# Side-chain changes in an antibody Fv against a DUF910 family protein

The target is a DUF910 family protein from Bacillales.

Target sequence: MQNKNQIQSIQTYGDVLVLFKRFGIHIYTGDSLGDLELMEDELQELHQGGLIDSREYIEARNILRARRRQVE

Starting Fv, with heavy (H:) and light (L:) chains each numbered sequentially: VH: EVQLVQSGAEVKKPGSSVKVSCKASGGNFRRSFFSWVRQAPGQGLEWMGVIYVKFGTANYAQKFQGRVTITADESTSTAYMELSSLRSEDTAVYYCARYTFLSYSDISWGQGTLVTVSS VL: NFMLTQPHSVSESPGKTVTISCTRSSGDIALDGEQWYQQRPGSAPTTVIYENKHRPSGVPDRFSGSIDSSSNSASLTISGLKTEDEADYYCQSEDESGPYDVFGGGTKLTVL

Predicted complex (target, then binder):
């Protein structure tokens, strides 16, 4: 049904980056944990501002949590 | 590791208020969520509300809306829960629990604070 | 909001396997992530499973968690039961908007 402008499920870290790019947000400092913390801040603000819905928010959060488990 | 130490047991009269503290050591206090969960004698865990310290925003279970206030003080690394208009069914052990946005893996629980409401 | 429903009690013999279910009344349980807490009498809860299936350090691998999307439920499975596993067990989920938490009613595990 839906085509080019439909928001797809957020399934990968790359999908989170695409989500942020939609709002002009680019996070690449070279510090993996620091980047994740900045992404946490941006994601919470987008959701609080009503710019993303709850499904997008939760899916992105789950990806960030999975990425955090890999950062040691 | 994050440790949570709660204030001591309290005996309160109906109609009064109680304020329970939860002092955190370790971890990043500013990036912490502090949930408050109570447990009446012989009953299950009941979520009351949460604060995210960085934003200072609290969210409450509908049952407690209007009676509960959750706050945090960064200068003392302490979260607080205040419950007003106490009645006998508020007799419970009150727990604080701390986790972060990025992980539940390091959730820490306080030791619990018994609040007894009796006349 | 939604509810998480657990059996009131379960029992099983030492060395056997028990599964405790946690059924979510609405929304997608697979989306929000499920935590499992163990609580022994007189003690604060402790985490045995977080984010559906992950064990905190120190939790033995005989504790496992799973999600079944078709029944909208989570399960805690404890194999090789020991008498020390006798406790109350709670599932917990965030609602879809977070940071709101929902707890199941708890399951008393008896090891006979």
């Amino acid at each position: 049904m839906q085509n080019k402008n439909q928001i797809q499920s957020i399934q990968t870290y790359g999908d989170v980056l695409v989500l942020f790019k939609r709002f002009g947000i680019h996070i690449y400092t070279g510090d993996s944990l620091g980047d994740l913390e900045l992404m946490e801040d941006e994601l919470q603000e987008l959701h609080q501002g009503g710019l993303i819905d709850s499904r997008e928010y939760i899916e992105a959060r789950n990806i960030l949590r999975a990425r955090r488990r890999q950062v040691e | 590791e994050v440790q949570l130490v709660q204030s001591g047991a309290e005996v309160k009269k109906p109609g009064s208020s109680v304020k329970v503290s939860c002092k955190a050591s370790g971890g990043n206090f500013r990036r912490s969520f502090f949930s408050w969960v109570r447990q009446a004698p012989g009953q299950g865990l009941e979520w009351m509300g949460v604060i995210y310290v960085k934003f200072g925003t609290a969210n409450y279970a509908q049952k407690f809306q209007g009676r509960v206030t959750i706050t945090a003080d960064e200068s003392t690394s302490t979260a607080y829960m205040e419950l007003s208009s106490l009645r006998s069914e508020d007799t419970a052990v009150y727990y604080c629990a701390r986790y972060t946005f990025l992980s539940y893996s390091d959730i820490s629980w306080g030791q619990g604070t018994l609040v007894t409401v009796s006349s | 909001n939604f509810m998480l429903t657990q059996p009131h009690s379960v029992s099983e013999s030492p060395g056997k396997t028990v599964t405790i279910s946690c059924t979510r009344s609405s929304g997608d349980i697979a989306l929000d992530g499920e935590q499992w807490y163990q609580q022994r009498p007189g003690s604060a809860p402790t985490t045995v499973i977080y984010e559906n299936k992950h064990r905190p350090s120190g939790v033995p691998d005989r504790f496992s968690g799973s999600i079944d999307s078709s029944s909208n439920s989570a399960s805690l499975t404890i194999s090789g039961l020991k008498t020390e596993d006798e406790a109350d067990y709670y599932c917990q989920s965030e609602d879809e908007s977070g940071p709101y938490d929902v707890f199941g009613g708890g399951t008393k595990l008896t090891v006979l």

All structures and binding effects here come from computed models of the complex, not from measurements.

## CDR-H3 beside target Arg65 and Arg68

The first variant carries H:Y104L, and predicted binding is improved. Leucine rests against target Arg65 just as the tyrosine does, so the contacts alone do not explain the gain. A smaller aliphatic group may fit better along the arginine's side chain. This variant becomes the working design.

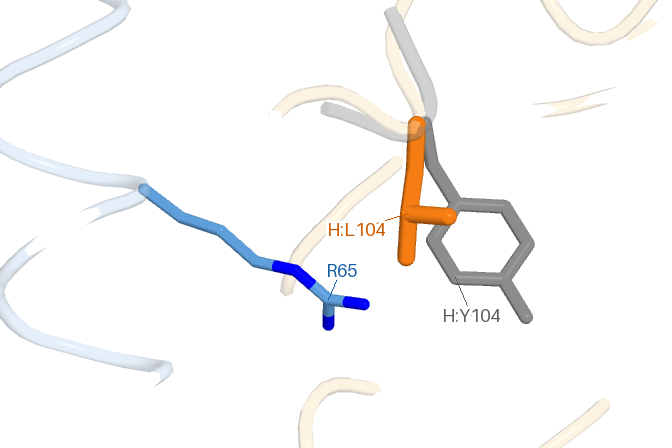
H:Y104L beside target Arg65, with the old side chain gray, the new one orange and target residues blue. The close-ups each come from a single predicted structure, whose polar contacts are dashed; the text counts only contacts that most of the models share.

Next door, H:S103D leaves predicted binding essentially unchanged. The serine has no consistent partner, and the aspartate only grazes target Arg68. Elsewhere, L:Leu31 picks up a contact with target Arg55, to no evident benefit. The working design keeps serine.

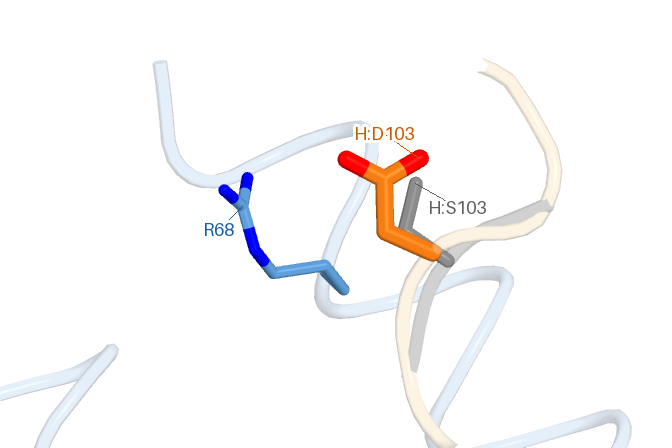
H:S103D with target Arg68.

## CDR-H1 and the acidic patch

H:R31H comes out far behind in the prediction. The arginine lies against target Glu37 and forms salt bridges with Glu40 and Asp41, whereas the histidine variant cannot be placed reliably on the target. Shorter and mostly uncharged, histidine is probably a poor match for this cluster of acids. Arginine stays.

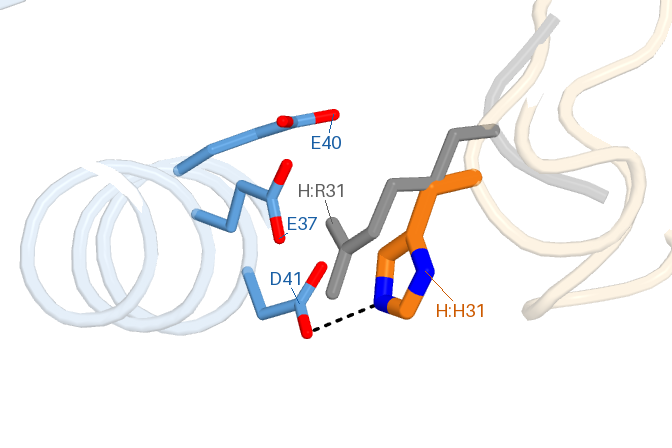
H:R31H with target Glu37, Glu40 and Asp41.

## The light-chain framework

L:Y50R is expected to hurt binding and is set aside. The tyrosine brushes target Arg69, while the arginine finds no lasting contact and the Fv adopts a different pose. A positive charge may be unwelcome near this arginine-rich stretch, though the altered pose makes a local explanation uncertain.

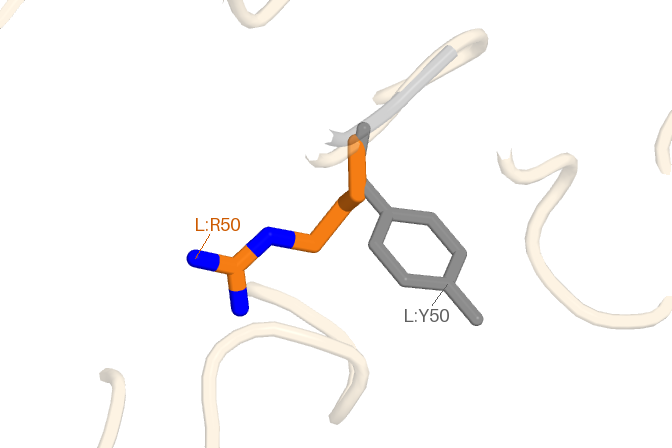
L:Y50R, with the old binder superimposed on the new pose.

## The middle of CDR-H3

H:L102H is predicted to destabilize the complex severely. The leucine nestles among target Leu36, Glu37, Glu40, Leu64 and Arg68, and with histidine the model settles on no trustworthy arrangement. The target's leucines and the carbon stems of its charged residues likely form a greasy surface that suits a polar ring poorly. Leucine is retained.

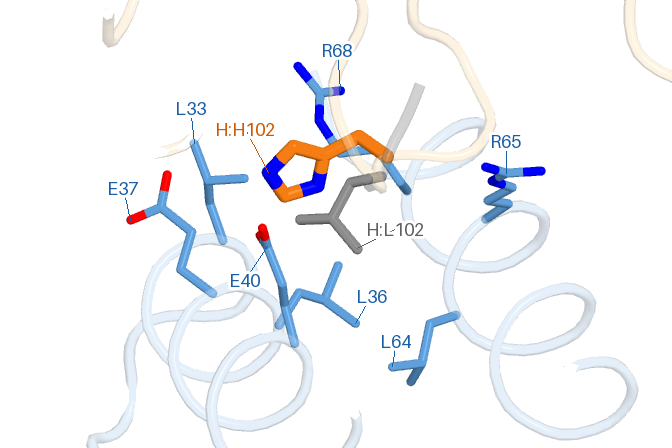
H:L102H laid onto the earlier design's pose, with target residues including Leu36, Leu64 and Arg68.

## The glutamates of CDR-L3

With L:E96S, the prediction is about level. Glutamate skims target Ser54 and Ile58, and serine sits against Ile58. Neither the length nor the charge of the glutamate seems important here, and the mutation is not carried forward.

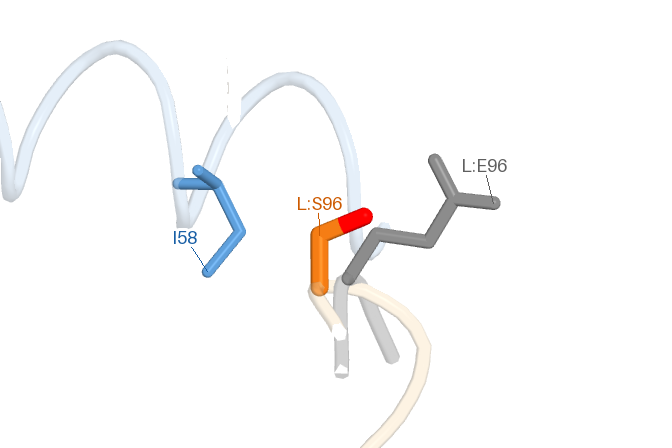
L:E96S with target Ile58.

L:E94Y sharply reduces predicted binding. This glutamate makes salt bridges to target Arg61 and Arg65, and the tyrosine variant yields no dependable pose. A bulky neutral ring cannot pair with those positive charges as a carboxylate does, which plausibly accounts for the loss. Glutamate remains.

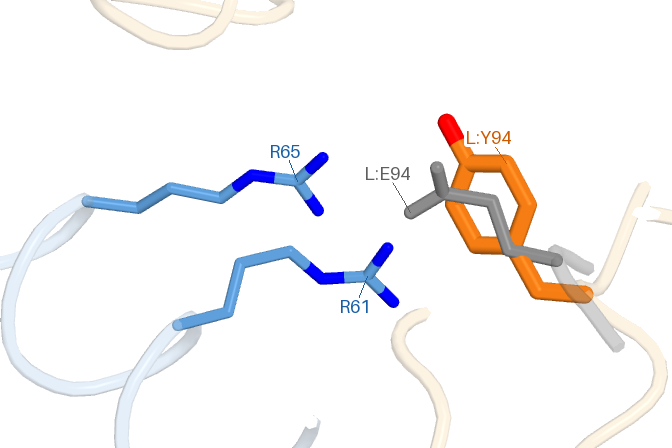
L:E94Y laid onto the earlier design's pose, with target Arg61 and Arg65.

## Heavy-chain aromatics around target Gln44

The H:F101S variant falls behind in the prediction and is dropped. Phenylalanine presses against target Glu40, Leu43, Gln44, Tyr57 and Arg61, while its backbone hydrogen-bonds to Arg65. Serine keeps that bond and adds hydrogen bonds to Glu40 and Gln44, but its packing shrinks to Glu40 alone.

Nearby, H:Lys54 gains a salt bridge to target Glu45, H:Tyr52 loses its hydrogen bonds to Glu40 and Gln44, and H:Leu102 parts from Glu37. The new polar contacts apparently cannot make up for the ring's broad packing and the disturbance around it.

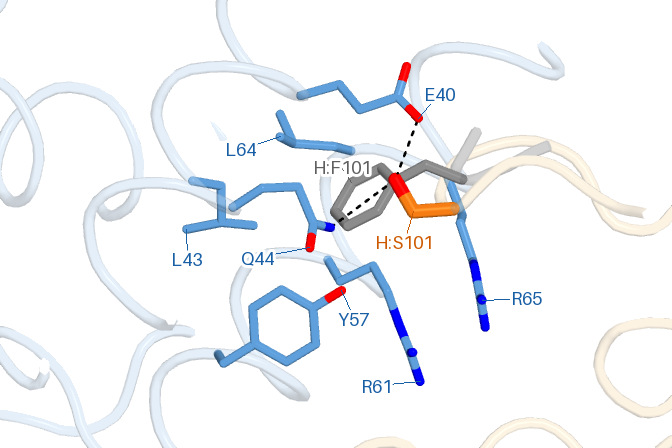
H:F101S with target residues including Glu40, Leu43, Gln44, Tyr57 and Arg61.

H:F33T is expected to hurt greatly, so it too is discarded. The phenylalanine makes only glancing contact with target Gln44, and threonine has no steady partner. Again H:Tyr52 loses its hydrogen bonds and H:Leu102 leaves target Glu37, although L:Glu96 gains packing with target Tyr57 and a salt bridge to Arg61. The ring may brace the neighboring loops, a reminder that a residue can matter with little direct contact.

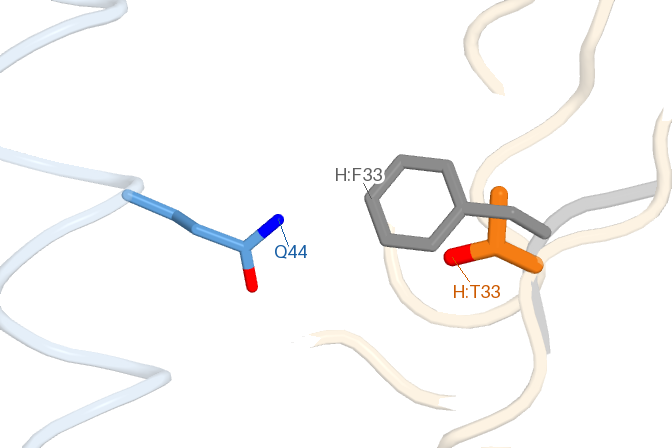
H:F33T with target Gln44.

In CDR-H2, H:Y52N comes out ahead in the prediction and joins the working design. Tyrosine hydrogen-bonds to target Glu40 and Gln44 and leans on Gln44, whereas asparagine keeps only the hydrogen bond to Gln44. Shedding contacts does not itself explain a gain, but a smaller side chain may ease crowding.

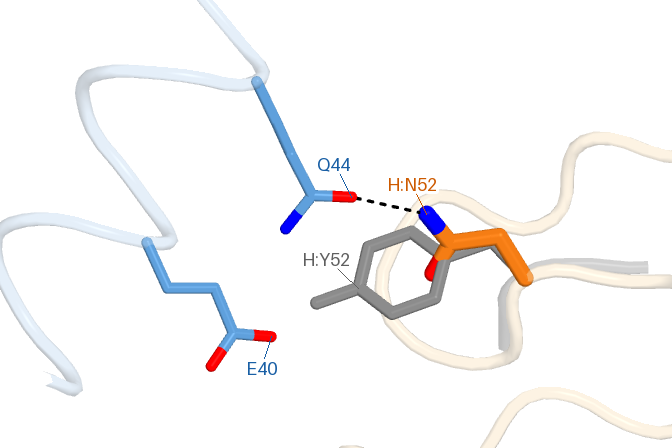
H:Y52N with target Glu40 and Gln44.

## CDR-H3 and CDR-H1 against charged target residues

On this working design, H:S103D is predicted to stabilize the complex and is adopted. Serine now lightly touches target Arg65, and aspartate again just reaches Arg68. No salt bridge appears, so longer-range attraction to the target's arginines is a possible cause. The same mutation is neutral before H:Y52N, which suggests that its value depends on the surrounding sequence.

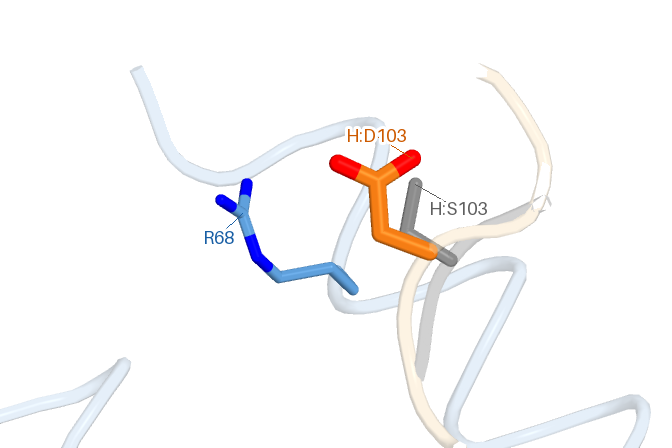
H:S103D beside target Arg68.

H:R31H, applied to the updated design, reduces predicted binding. Histidine makes only marginal contact with target Glu40, giving up arginine's packing on Glu37 and its salt bridges to Glu40 and Asp41. H:Leu102 also shifts from target Glu37 to Glu40. Both histidine variants point to a need for reach and positive charge, and arginine is kept.

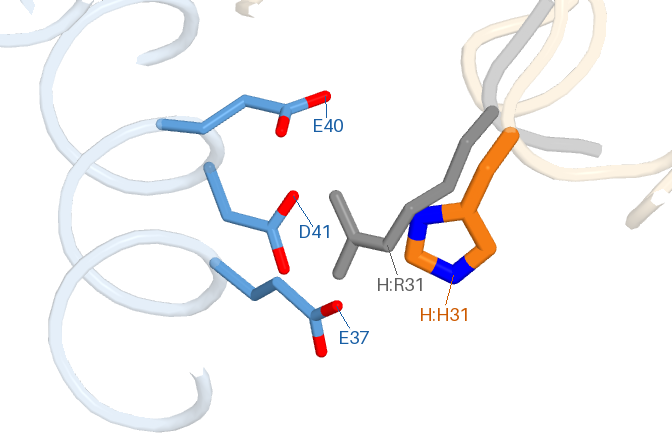
H:R31H beside target Glu37, Glu40 and Asp41.

H:F101H is predicted to destabilize the complex and is not kept. Histidine preserves the packing against target Glu40 and Arg61 and the backbone bond to Arg65. It hydrogen-bonds to Tyr57, but loses phenylalanine's packing there and on Gln44. Meanwhile H:Asp103 settles against target Arg68, and H:Leu102 trades Glu37 for Glu40. As with serine, added hydrogen bonding seems a poor exchange for nonpolar surface.

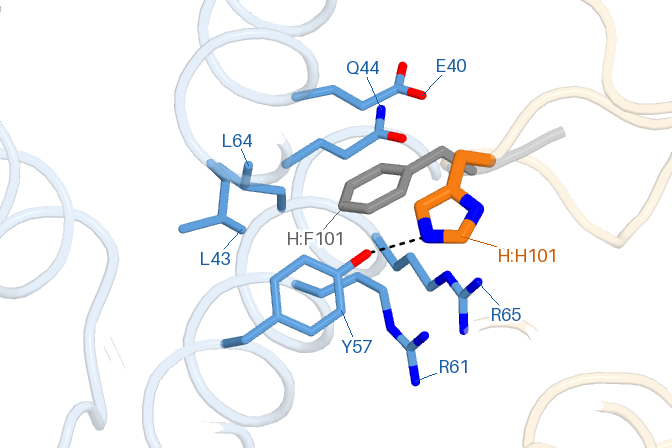
H:F101H with target residues including Glu40, Gln44, Tyr57 and Arg61.

## The turn of CDR-L3

Predicted binding holds steady with L:E96N. Asparagine lies against target Ile58 as glutamate does and adds a backbone hydrogen bond to Ser54. Together with the serine variant, this suggests a position tolerant of different polar residues. The working design retains glutamate.

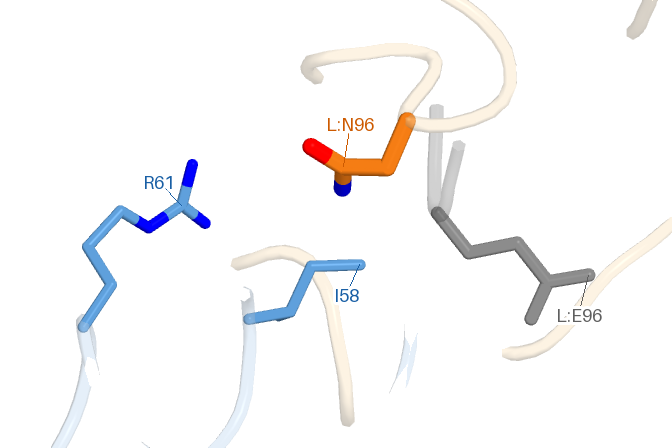
L:E96N with target Ile58 and Arg61.

L:P99T is expected to help, and it is carried forward. Neither proline nor threonine consistently touches the target. However, the adjacent L:Gly98 gains a backbone hydrogen bond to target Arg61, while L:Glu94 loses its salt bridge to Arg65. Proline restricts backbone geometry, so replacing it may let the loop turn more favorably toward Arg61.

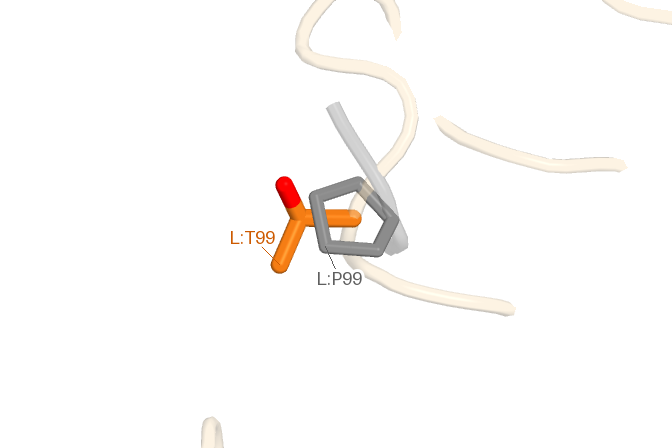
L:P99T, with no target residue near enough to draw.

## Loops facing target Arg68, Gln44 and Ile58

H:D103R greatly reduces predicted binding, so aspartate stays. Where aspartate only brushes target Arg68, arginine lies against it and brings like charges close together. A new salt bridge to target Glu72 does not compensate. Repulsion is the likely cause, consistent with aspartate being neutral or helpful here.

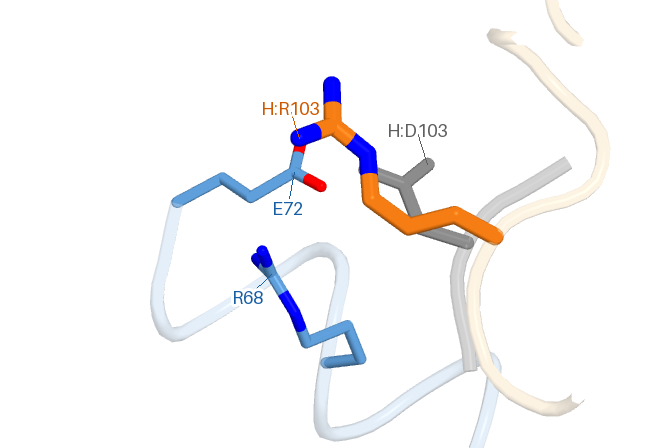
H:D103R with target Arg68 and Glu72.

H:N52L comes out roughly even in the prediction and is not adopted. Asparagine's hydrogen bond to target Gln44 gives way to a faint contact. H:Lys54 gains a salt bridge to target Glu40 and a hydrogen bond to Gln44, while H:Arg31 loses a salt bridge to Glu37. These changes may offset one another, or being smaller than tyrosine may matter more than polarity.

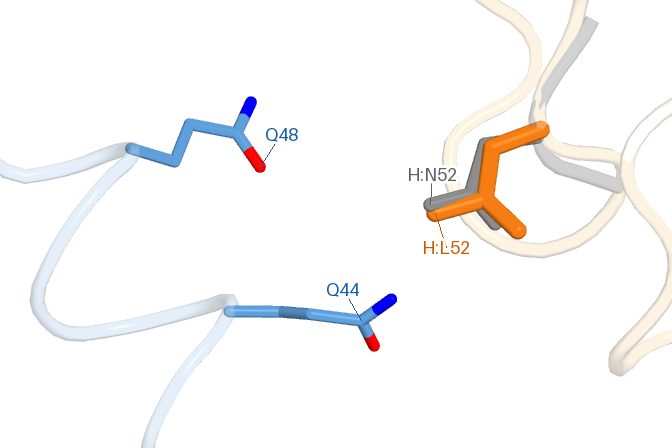
H:N52L with target Gln44 and Gln48.

L:S97A makes no appreciable difference to predicted binding. Serine skims target His47, Ser54, Tyr57 and Ile58, and alanine does the same except at Tyr57. The salt bridge from H:Arg31 to target Glu37 and the backbone bond from L:Gly98 to Arg61 also disappear, so neither seems decisive. Serine stays, though its hydroxyl appears dispensable.

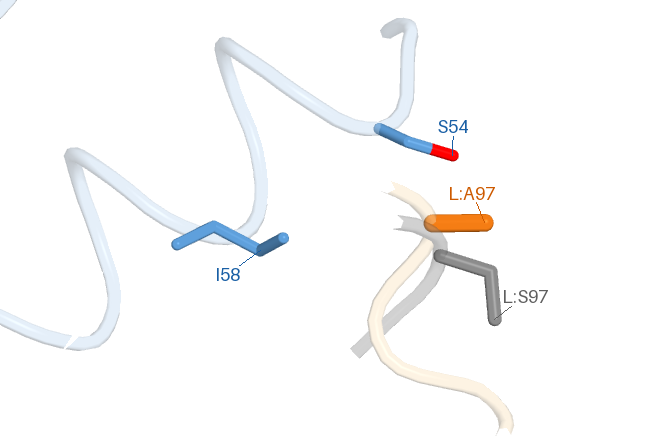
L:S97A with target Ser54 and Ile58.

## The whole interface

The best design combines H:Y52N + H:S103D + H:Y104L + L:P99T. It comes out far ahead of the start in the prediction, with a confidently modelled interface.

Final Fv: VH: EVQLVQSGAEVKKPGSSVKVSCKASGGNFRRSFFSWVRQAPGQGLEWMGVINVKFGTANYAQKFQGRVTITADESTSTAYMELSSLRSEDTAVYYCARYTFLDLSDISWGQGTLVTVSS VL: NFMLTQPHSVSESPGKTVTISCTRSSGDIALDGEQWYQQRPGSAPTTVIYENKHRPSGVPDRFSGSIDSSSNSASLTISGLKTEDEADYYCQSEDESGTYDVFGGGTKLTVL

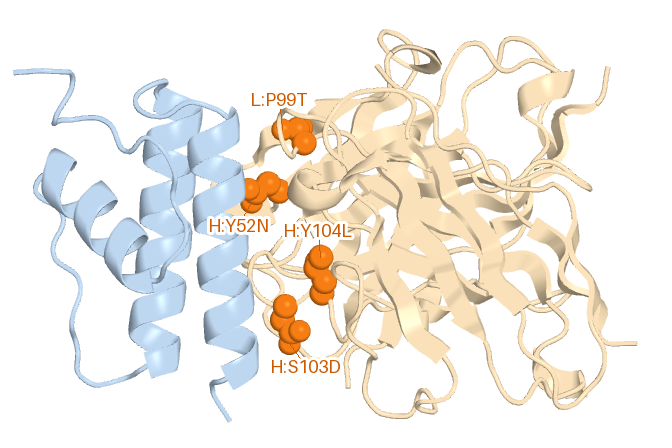
The final complex, with the target pale blue, the binder pale orange and side chains that differ from the start as orange spheres.

Against this helical surface, the predictions favor a nonpolar center flanked by complementary charges. H:Phe101 supplies a broad ring against target Leu43 and Tyr57, H:Leu102 covers Leu36 and Leu64, and H:Leu104 lies along Arg65. The target's acidic patch of Glu37, Glu40 and Asp41 calls for the long, positive H:Arg31. Its arginines are best met by acids, with L:Glu94 at Arg61 and H:Asp103 near Arg68.

The predictions also favor keeping H:Phe33 and L:Tyr50 despite their sparse contacts, asparagine or leucine at H:52, and threonine over proline at L:99. Positions L:96 and L:97 tolerate the substitutions tried. The changes to avoid are polar replacements for H:Phe101 or H:Leu102, loss of charge at H:Arg31 or L:Glu94, and added positive charge near target Arg68 and Arg69.